Substitutions in a minibinder against Cas2

The starting design is a helical, 73-residue minibinder that lays its second and fourth helices across the strands and adjoining loops of the bacterial CRISPR-associated endoribonuclease Cas2.

Target sequence: MFVILVYDIEVKRVAKVLKTCRKYLYWVQNSVFEGEISNANLVKLKLELKSIIDEEKDSVIIYSFRTTRYSNVEIMGIKKGGEDNFL

Starting binder sequence: GYEAFRQAVADNAKNDKYVVGLAINFIIEQAEQGVSLEDIKKHLRALPLVSKELIRLFNRIAEKVAEELAAAQ

Co-folded model of the target and the binder:
Amino acid sequence: MFVILVYDIEVKRVAKVLKTCRKYLYWVQNSVFEGEISNANLVKLKLELKSIIDEEKDSVIIYSFRTTRYSNVEIMGIKKGGEDNFL
Amino acid sequence: GYEAFRQAVADNAKNDKYVVGLAINFIIEQAEQGVSLEDIKKHLRALPLVSKELIRLFNRIAEKVAEELAAAQ
């Protein structure tokens, strides 16, 4: 499946989040990643991220593209940014 | 519409999380309305204050959405 991952992580955790995402996805810029990933590897990535982030302060948004829907949105952490109602 | 999308992108240009979300939503809406991939890409190339790297990503997203729509038929 094709995914885009975008995050907003506090400075003390961001280096580890970046390193983790680079194991599975291609870095586009800043906090944006993209790539083809298996369902099994996406589960592993989400579990690794969950072990790093502070759900009270950090956010991770994952867009995935499948044949029955053109996008699926998964949010880990707080829903910051005010524009989430576009999705 | 397109103008509302452009304005929202301009207003949020420094926050990649918002710009990516706005672009994905726009791409899906346009594709579902039958707008051609070429016209969707034209709209994306005209976005204000968006890096070439993000435009390239949005073009790939548009291609993926078009492929999935074609496969669903």

On binder helix 2, D16 hydrogen-bonds to target Q29 and N30, K17 lies against target V6 and I61, and I24 meets target Y63. On helix 4, L57, I61 and V65 cover a hydrophobic patch formed by target I4 and F65, while R60 and K64 form salt bridges with target E34 and E36, respectively. All structures and binding changes here are computed, not measured. Each variant is compared with the baseline, the best design up to that point.

Variant 1. L54V is predicted to bind more loosely than the baseline. Leucine and valine both touch target Q29 from helix 4, so the contacts do not explain the loss, although the shorter, branched valine may fit less snugly or suit the helix less well. Leucine stays.

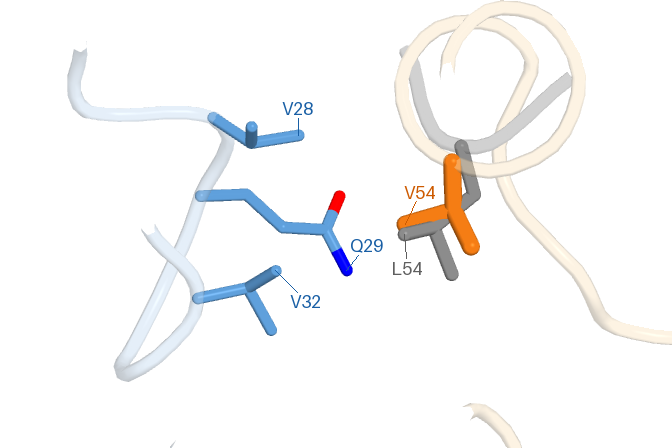
L54V beside target V28, Q29 and V32, with the old side chain gray, the new one orange and target residues blue. In every panel, a dashed line is a polar contact in that particular model; the text counts only contacts that most of the models share.

Variant 2. Combining D16H, N25Q and L57F yields a binder expected to grip the target far less firmly. In the baseline, D16 bonds to target Q29 and N30, N25 rests on target F86, and L57 on target I4 and E34. The variant cannot be placed reliably, so its contacts are unknown and no single substitution can be blamed. None is kept.

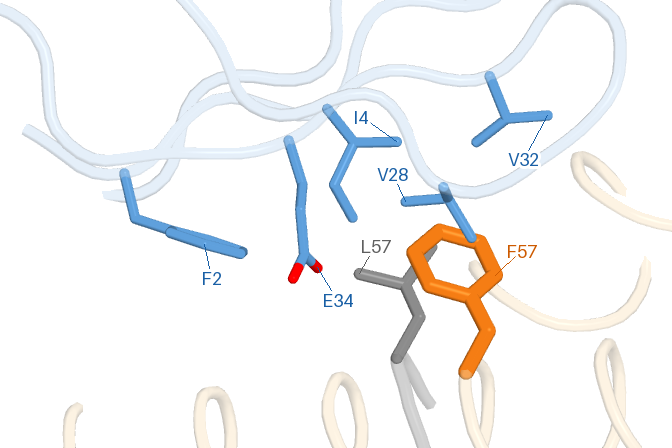
L57F near target I4, V28 and E34.

Variant 3. With D16H, K17R and L57F, the modelled interaction is greatly weakened, and the baseline stands. Besides the D16 and L57 sites, this set alters the lysine that bonds to target S59 and the K80 backbone. Again no dependable binding mode emerges. The substitutions shared with variant 2 are plausible causes, but neither is isolated.

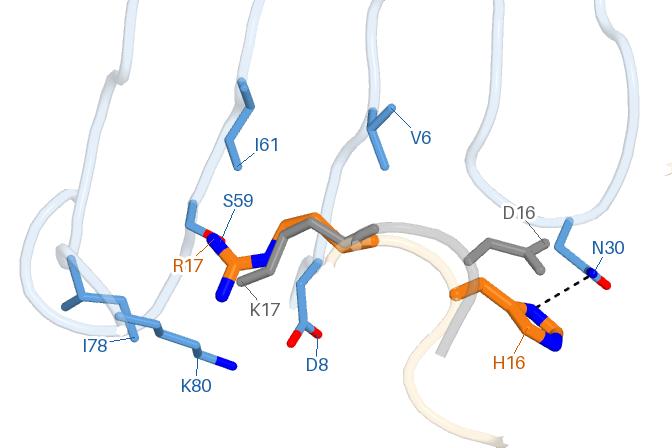
K17R and D16H near target V6, N30, S59 and K80.

Variant 4. For Y18L, E68W and L69M, the prediction is no real difference in affinity. Binder L18 still touches target G81 but lacks tyrosine's hydrogen bonds to that loop. On helix 4, W68 trades a backbone bond with target R66 for bonds with the target T68 and R69 backbone, and M69 loses leucine's contact with target Y70. These positions seem adaptable, though gains and losses could cancel. The set is not adopted.

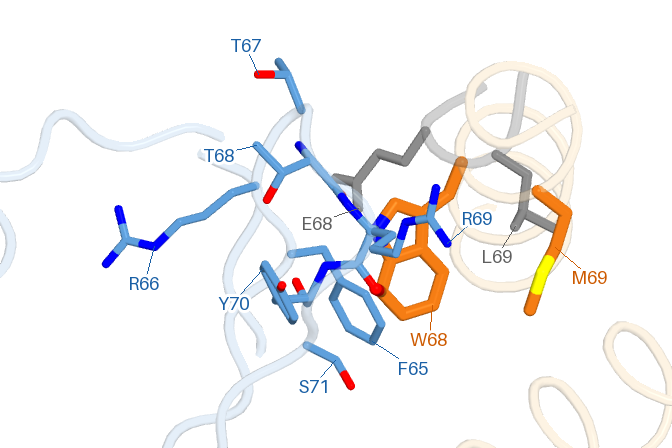
E68W and L69M beside target F65 through S71.

Variant 5. D16T, I24N and R60M together are predicted to bind far more loosely and are dropped. No trustworthy placement is available. Chemically, the set removes the carboxylate facing target Q29 and N30, the hydrophobic side chain on target Y63 and the charge paired with target E34, any of which could matter.

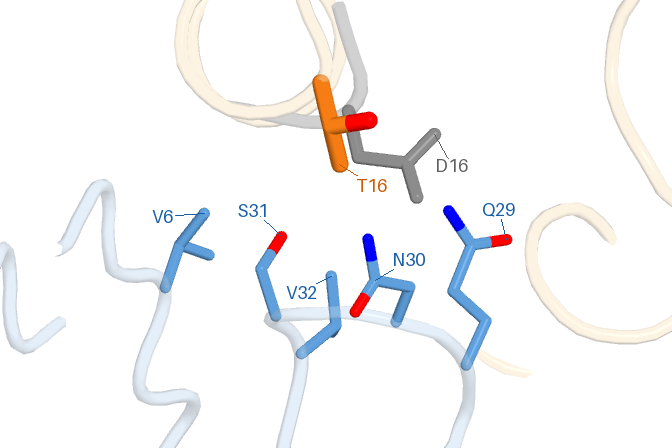
D16T near target Q29, N30 and V32.

Variant 6. Combining L54Y, I61L and E68R yields a binder modelled to hold the target much less firmly. The binder shifts: position 54 moves from target Q29 to N30, position 61 from target I4 and F65 to V32, and position 68 from target F65, R66 and Y70 to F2 and a salt bridge with E36. Binder D16 also loses its hydrogen bonds. The new contacts apparently cannot replace the original arrangement, which is retained.

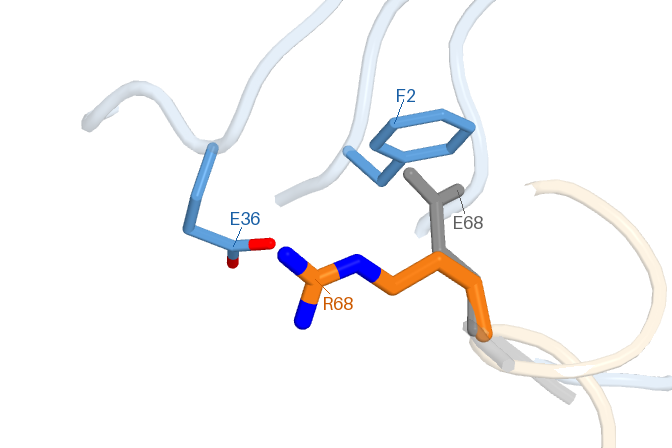
E68R near target F2 and E36, with the old binder superimposed on the new pose.

Variant 7. With I28N, L54K and L57H, the computed interaction is sharply weakened, so the baseline is unchanged. Hydrophobic residues that lay on target Y70, Q29 and I4 all become polar or charged. Lost nonpolar packing is a reasonable inference, but the complex is too uncertain to show it.

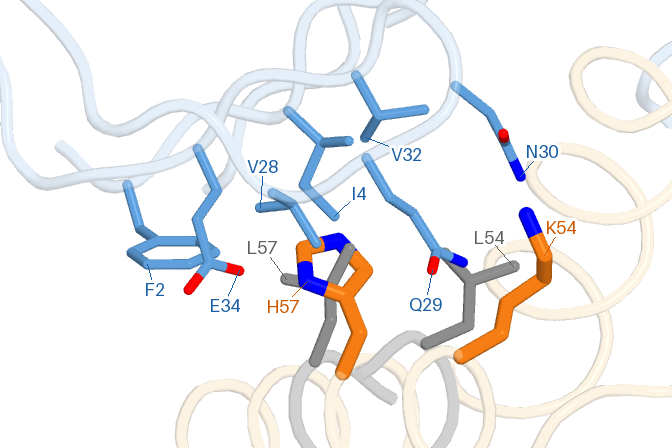
L57H and L54K near target I4, Q29 and E34.

Variant 8. For K17M, the prediction is a gain in affinity. Methionine gives up lysine's hydrogen bonds to target S59 and the K80 backbone, keeps its packing on target V6 and I61, and extends it to Y7, D8, S59 and G81. This partly hydrophobic site probably prefers a neutral side chain to a charge that must shed water. K17M enters the baseline.

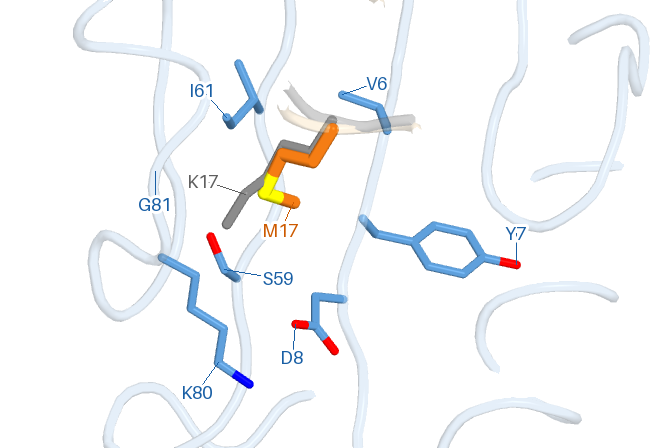
K17M among target V6, Y7, D8, S59 and I61.

Variant 9. R6K, M17K and K64R together are expected to loosen binding. Position 6 has no lasting target contact either way, and R64 preserves the salt bridge to target E36. Lysine 17 recovers its hydrogen bonds but loses packing on target Y7 and D8. Given variant 8, this reversal is the likeliest cause. The baseline keeps M17.

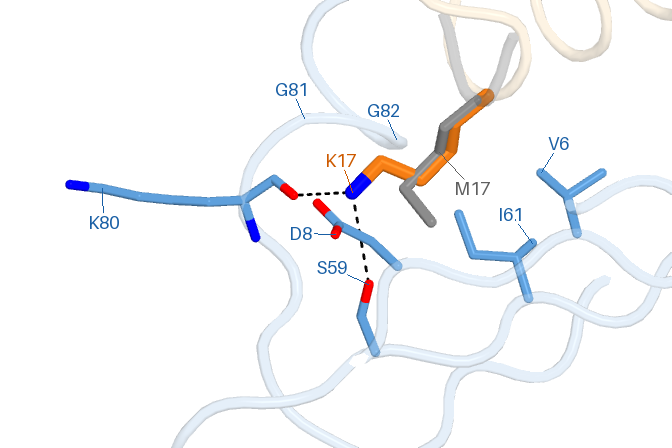
M17K among target V6, S59, I61 and K80.

Variant 10. I61A yields a binder predicted to grip the target more firmly. Alanine retains contact with target F65 but no longer reaches target I4, and no new contact explains the gain. A small side chain that favors helices may let helix 4 settle more comfortably against the strands. I61A is carried forward.

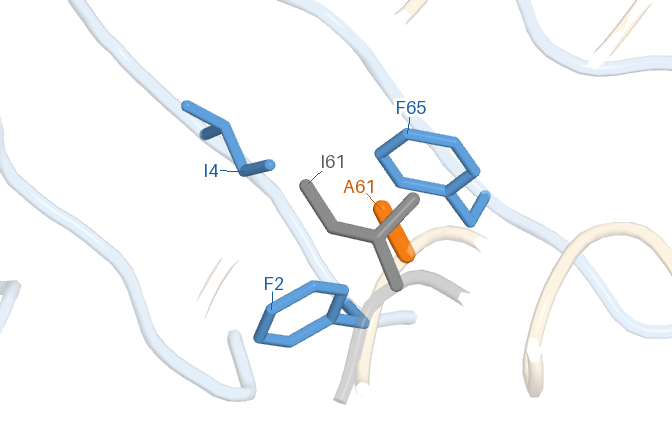
I61A facing target F2, I4 and F65.

Variant 11. With N25E, L57P and A71G, the modelled interaction is weakened. Binder E25 leaves target F86, G71 loses a marginal contact with target T67, and R60 switches its salt bridge from target E34 to E36. P57 still meets target I4 and E34 and adds V28. Proline and glycine may destabilize helix 4, but the effects cannot be separated. The set is discarded.

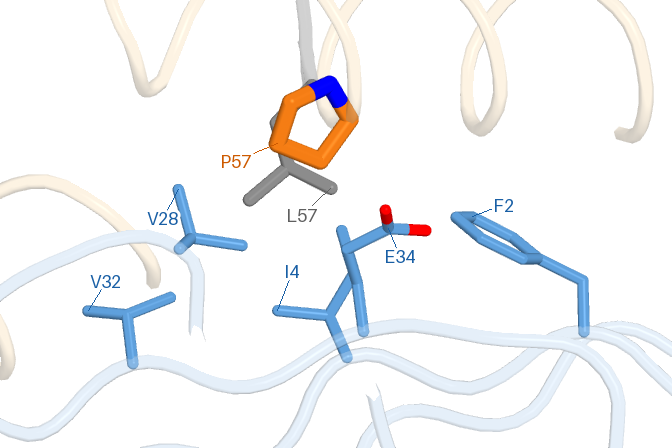
L57P near target I4, V28 and E34.

Variant 12. For Y18K, I28K and E53S, the expected result is higher affinity. Binder K28 hydrogen-bonds to target S71, where isoleucine only packed. K18 merely grazes target K80, whereas tyrosine lay against K80 and G81, and position 53 remains at the fringe of target V28 and Q29. Polar side chains may suit these edges, although credit belongs to the set. All three join the baseline.

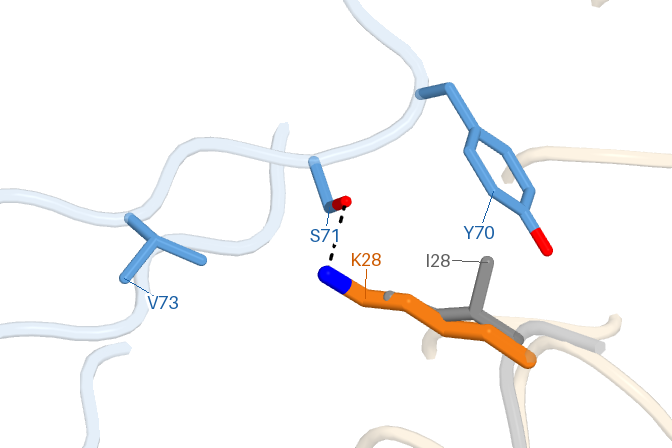
I28K beside target Y70, S71 and V73.

Variant 13. M17Y is probably indistinguishable from the baseline in predicted binding. Tyrosine keeps methionine's packing partners and adds hydrogen bonds to target S59 and the K80 backbone. Broad packing by an uncharged residue thus seems to matter more here than those bonds. Methionine stays.

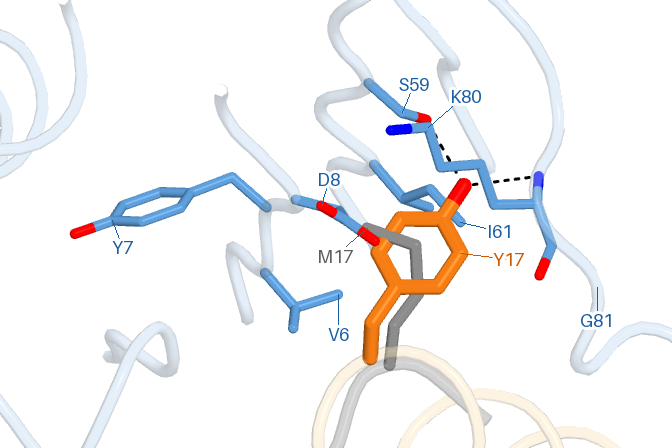
M17Y among target V6, S59, I61 and K80.

Variant 14. E29Y yields a binder computed to hold the target about as firmly. On helix 2, glutamate only brushes target F86, while tyrosine rests on the terminal target residue L87. Contact with a possibly mobile chain end may be worth little. E29 is retained.

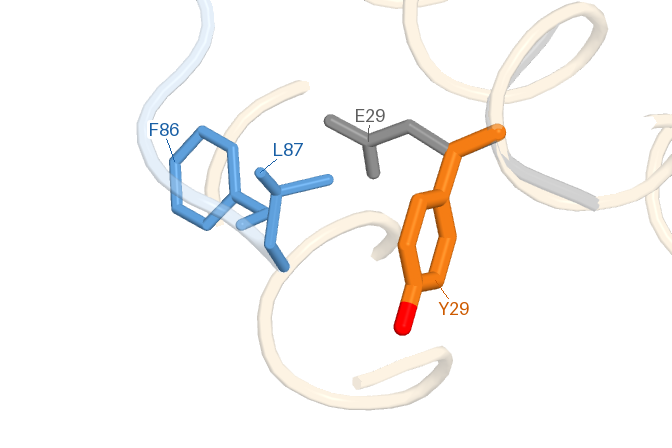
E29Y beside target F86 and L87.

Variant 15. With E29K, the predicted interaction is preserved. Lysine makes only glancing contact with target F86 and L87, and tolerance of a charge reversal suggests that position 29 is peripheral. The baseline is unchanged.

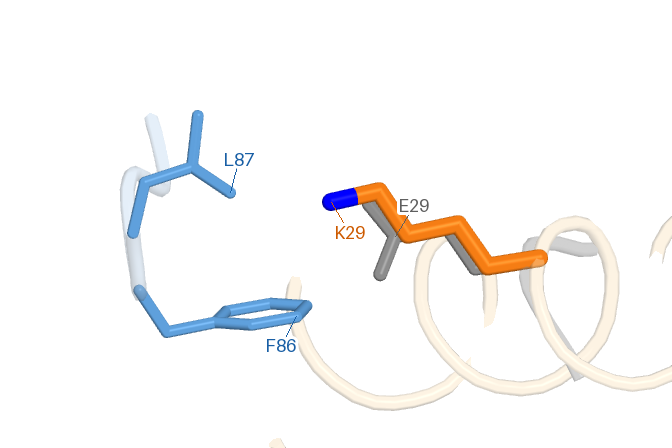
E29K beside target F86 and L87.

Variant 16. For L57R, the prediction is a large loss in affinity. Arginine leaves target I4, reaches target Y26 and V28, and forms a salt bridge with target E34. That ion pair apparently cannot repay the cost of replacing leucine's hydrophobic contact with a bulky, charged group. Leucine stays.

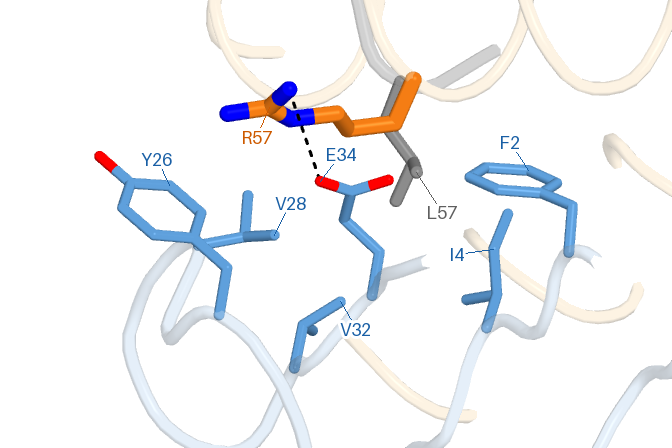
L57R near target I4, Y26, V28 and E34.

The best design overall is variant 12, which carries K17M, Y18K, I28K, E53S and I61A and is predicted to bind far better than the start.

Final binder sequence: GYEAFRQAVADNAKNDMKVVGLAINFIKEQAEQGVSLEDIKKHLRALPLVSKSLIRLFNRAAEKVAEELAAAQ

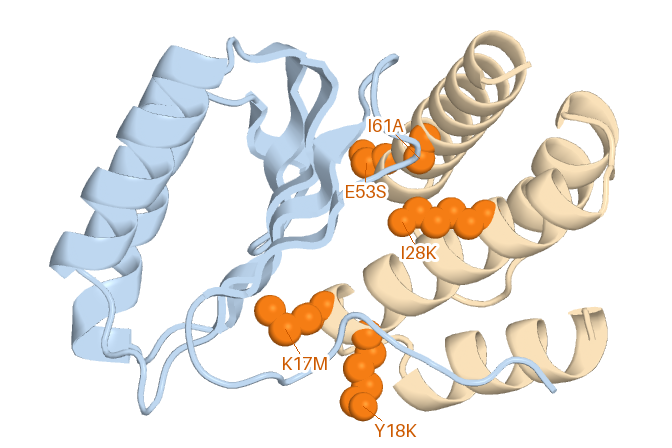
The final complex, with the target pale blue, the binder pale orange and side chains that differ from the start as orange spheres.

Against this target, the predictions favor well-fitted, uncharged side chains over the strands. Binder position 17 suits methionine or tyrosine against target V6 and I61. Helix 4 does best with leucine at 54 against target Q29, leucine at 57 against target I4, and a small alanine at 61 against target F65.

Polar contacts surround this core: binder D16 with target Q29 and N30, binder R60 and K64 with target E34 and E36, and binder K28 with target S71. None is tested alone, although every variant that replaces D16 fares far worse. Binder position 29 is permissive, and 18 and 69 appear to be. The predictions argue against a positive charge at 17 or 57, valine at 54, and replacing several central contacts at once. They give little support for buying a hydrogen bond or salt bridge at the expense of hydrophobic packing in the core.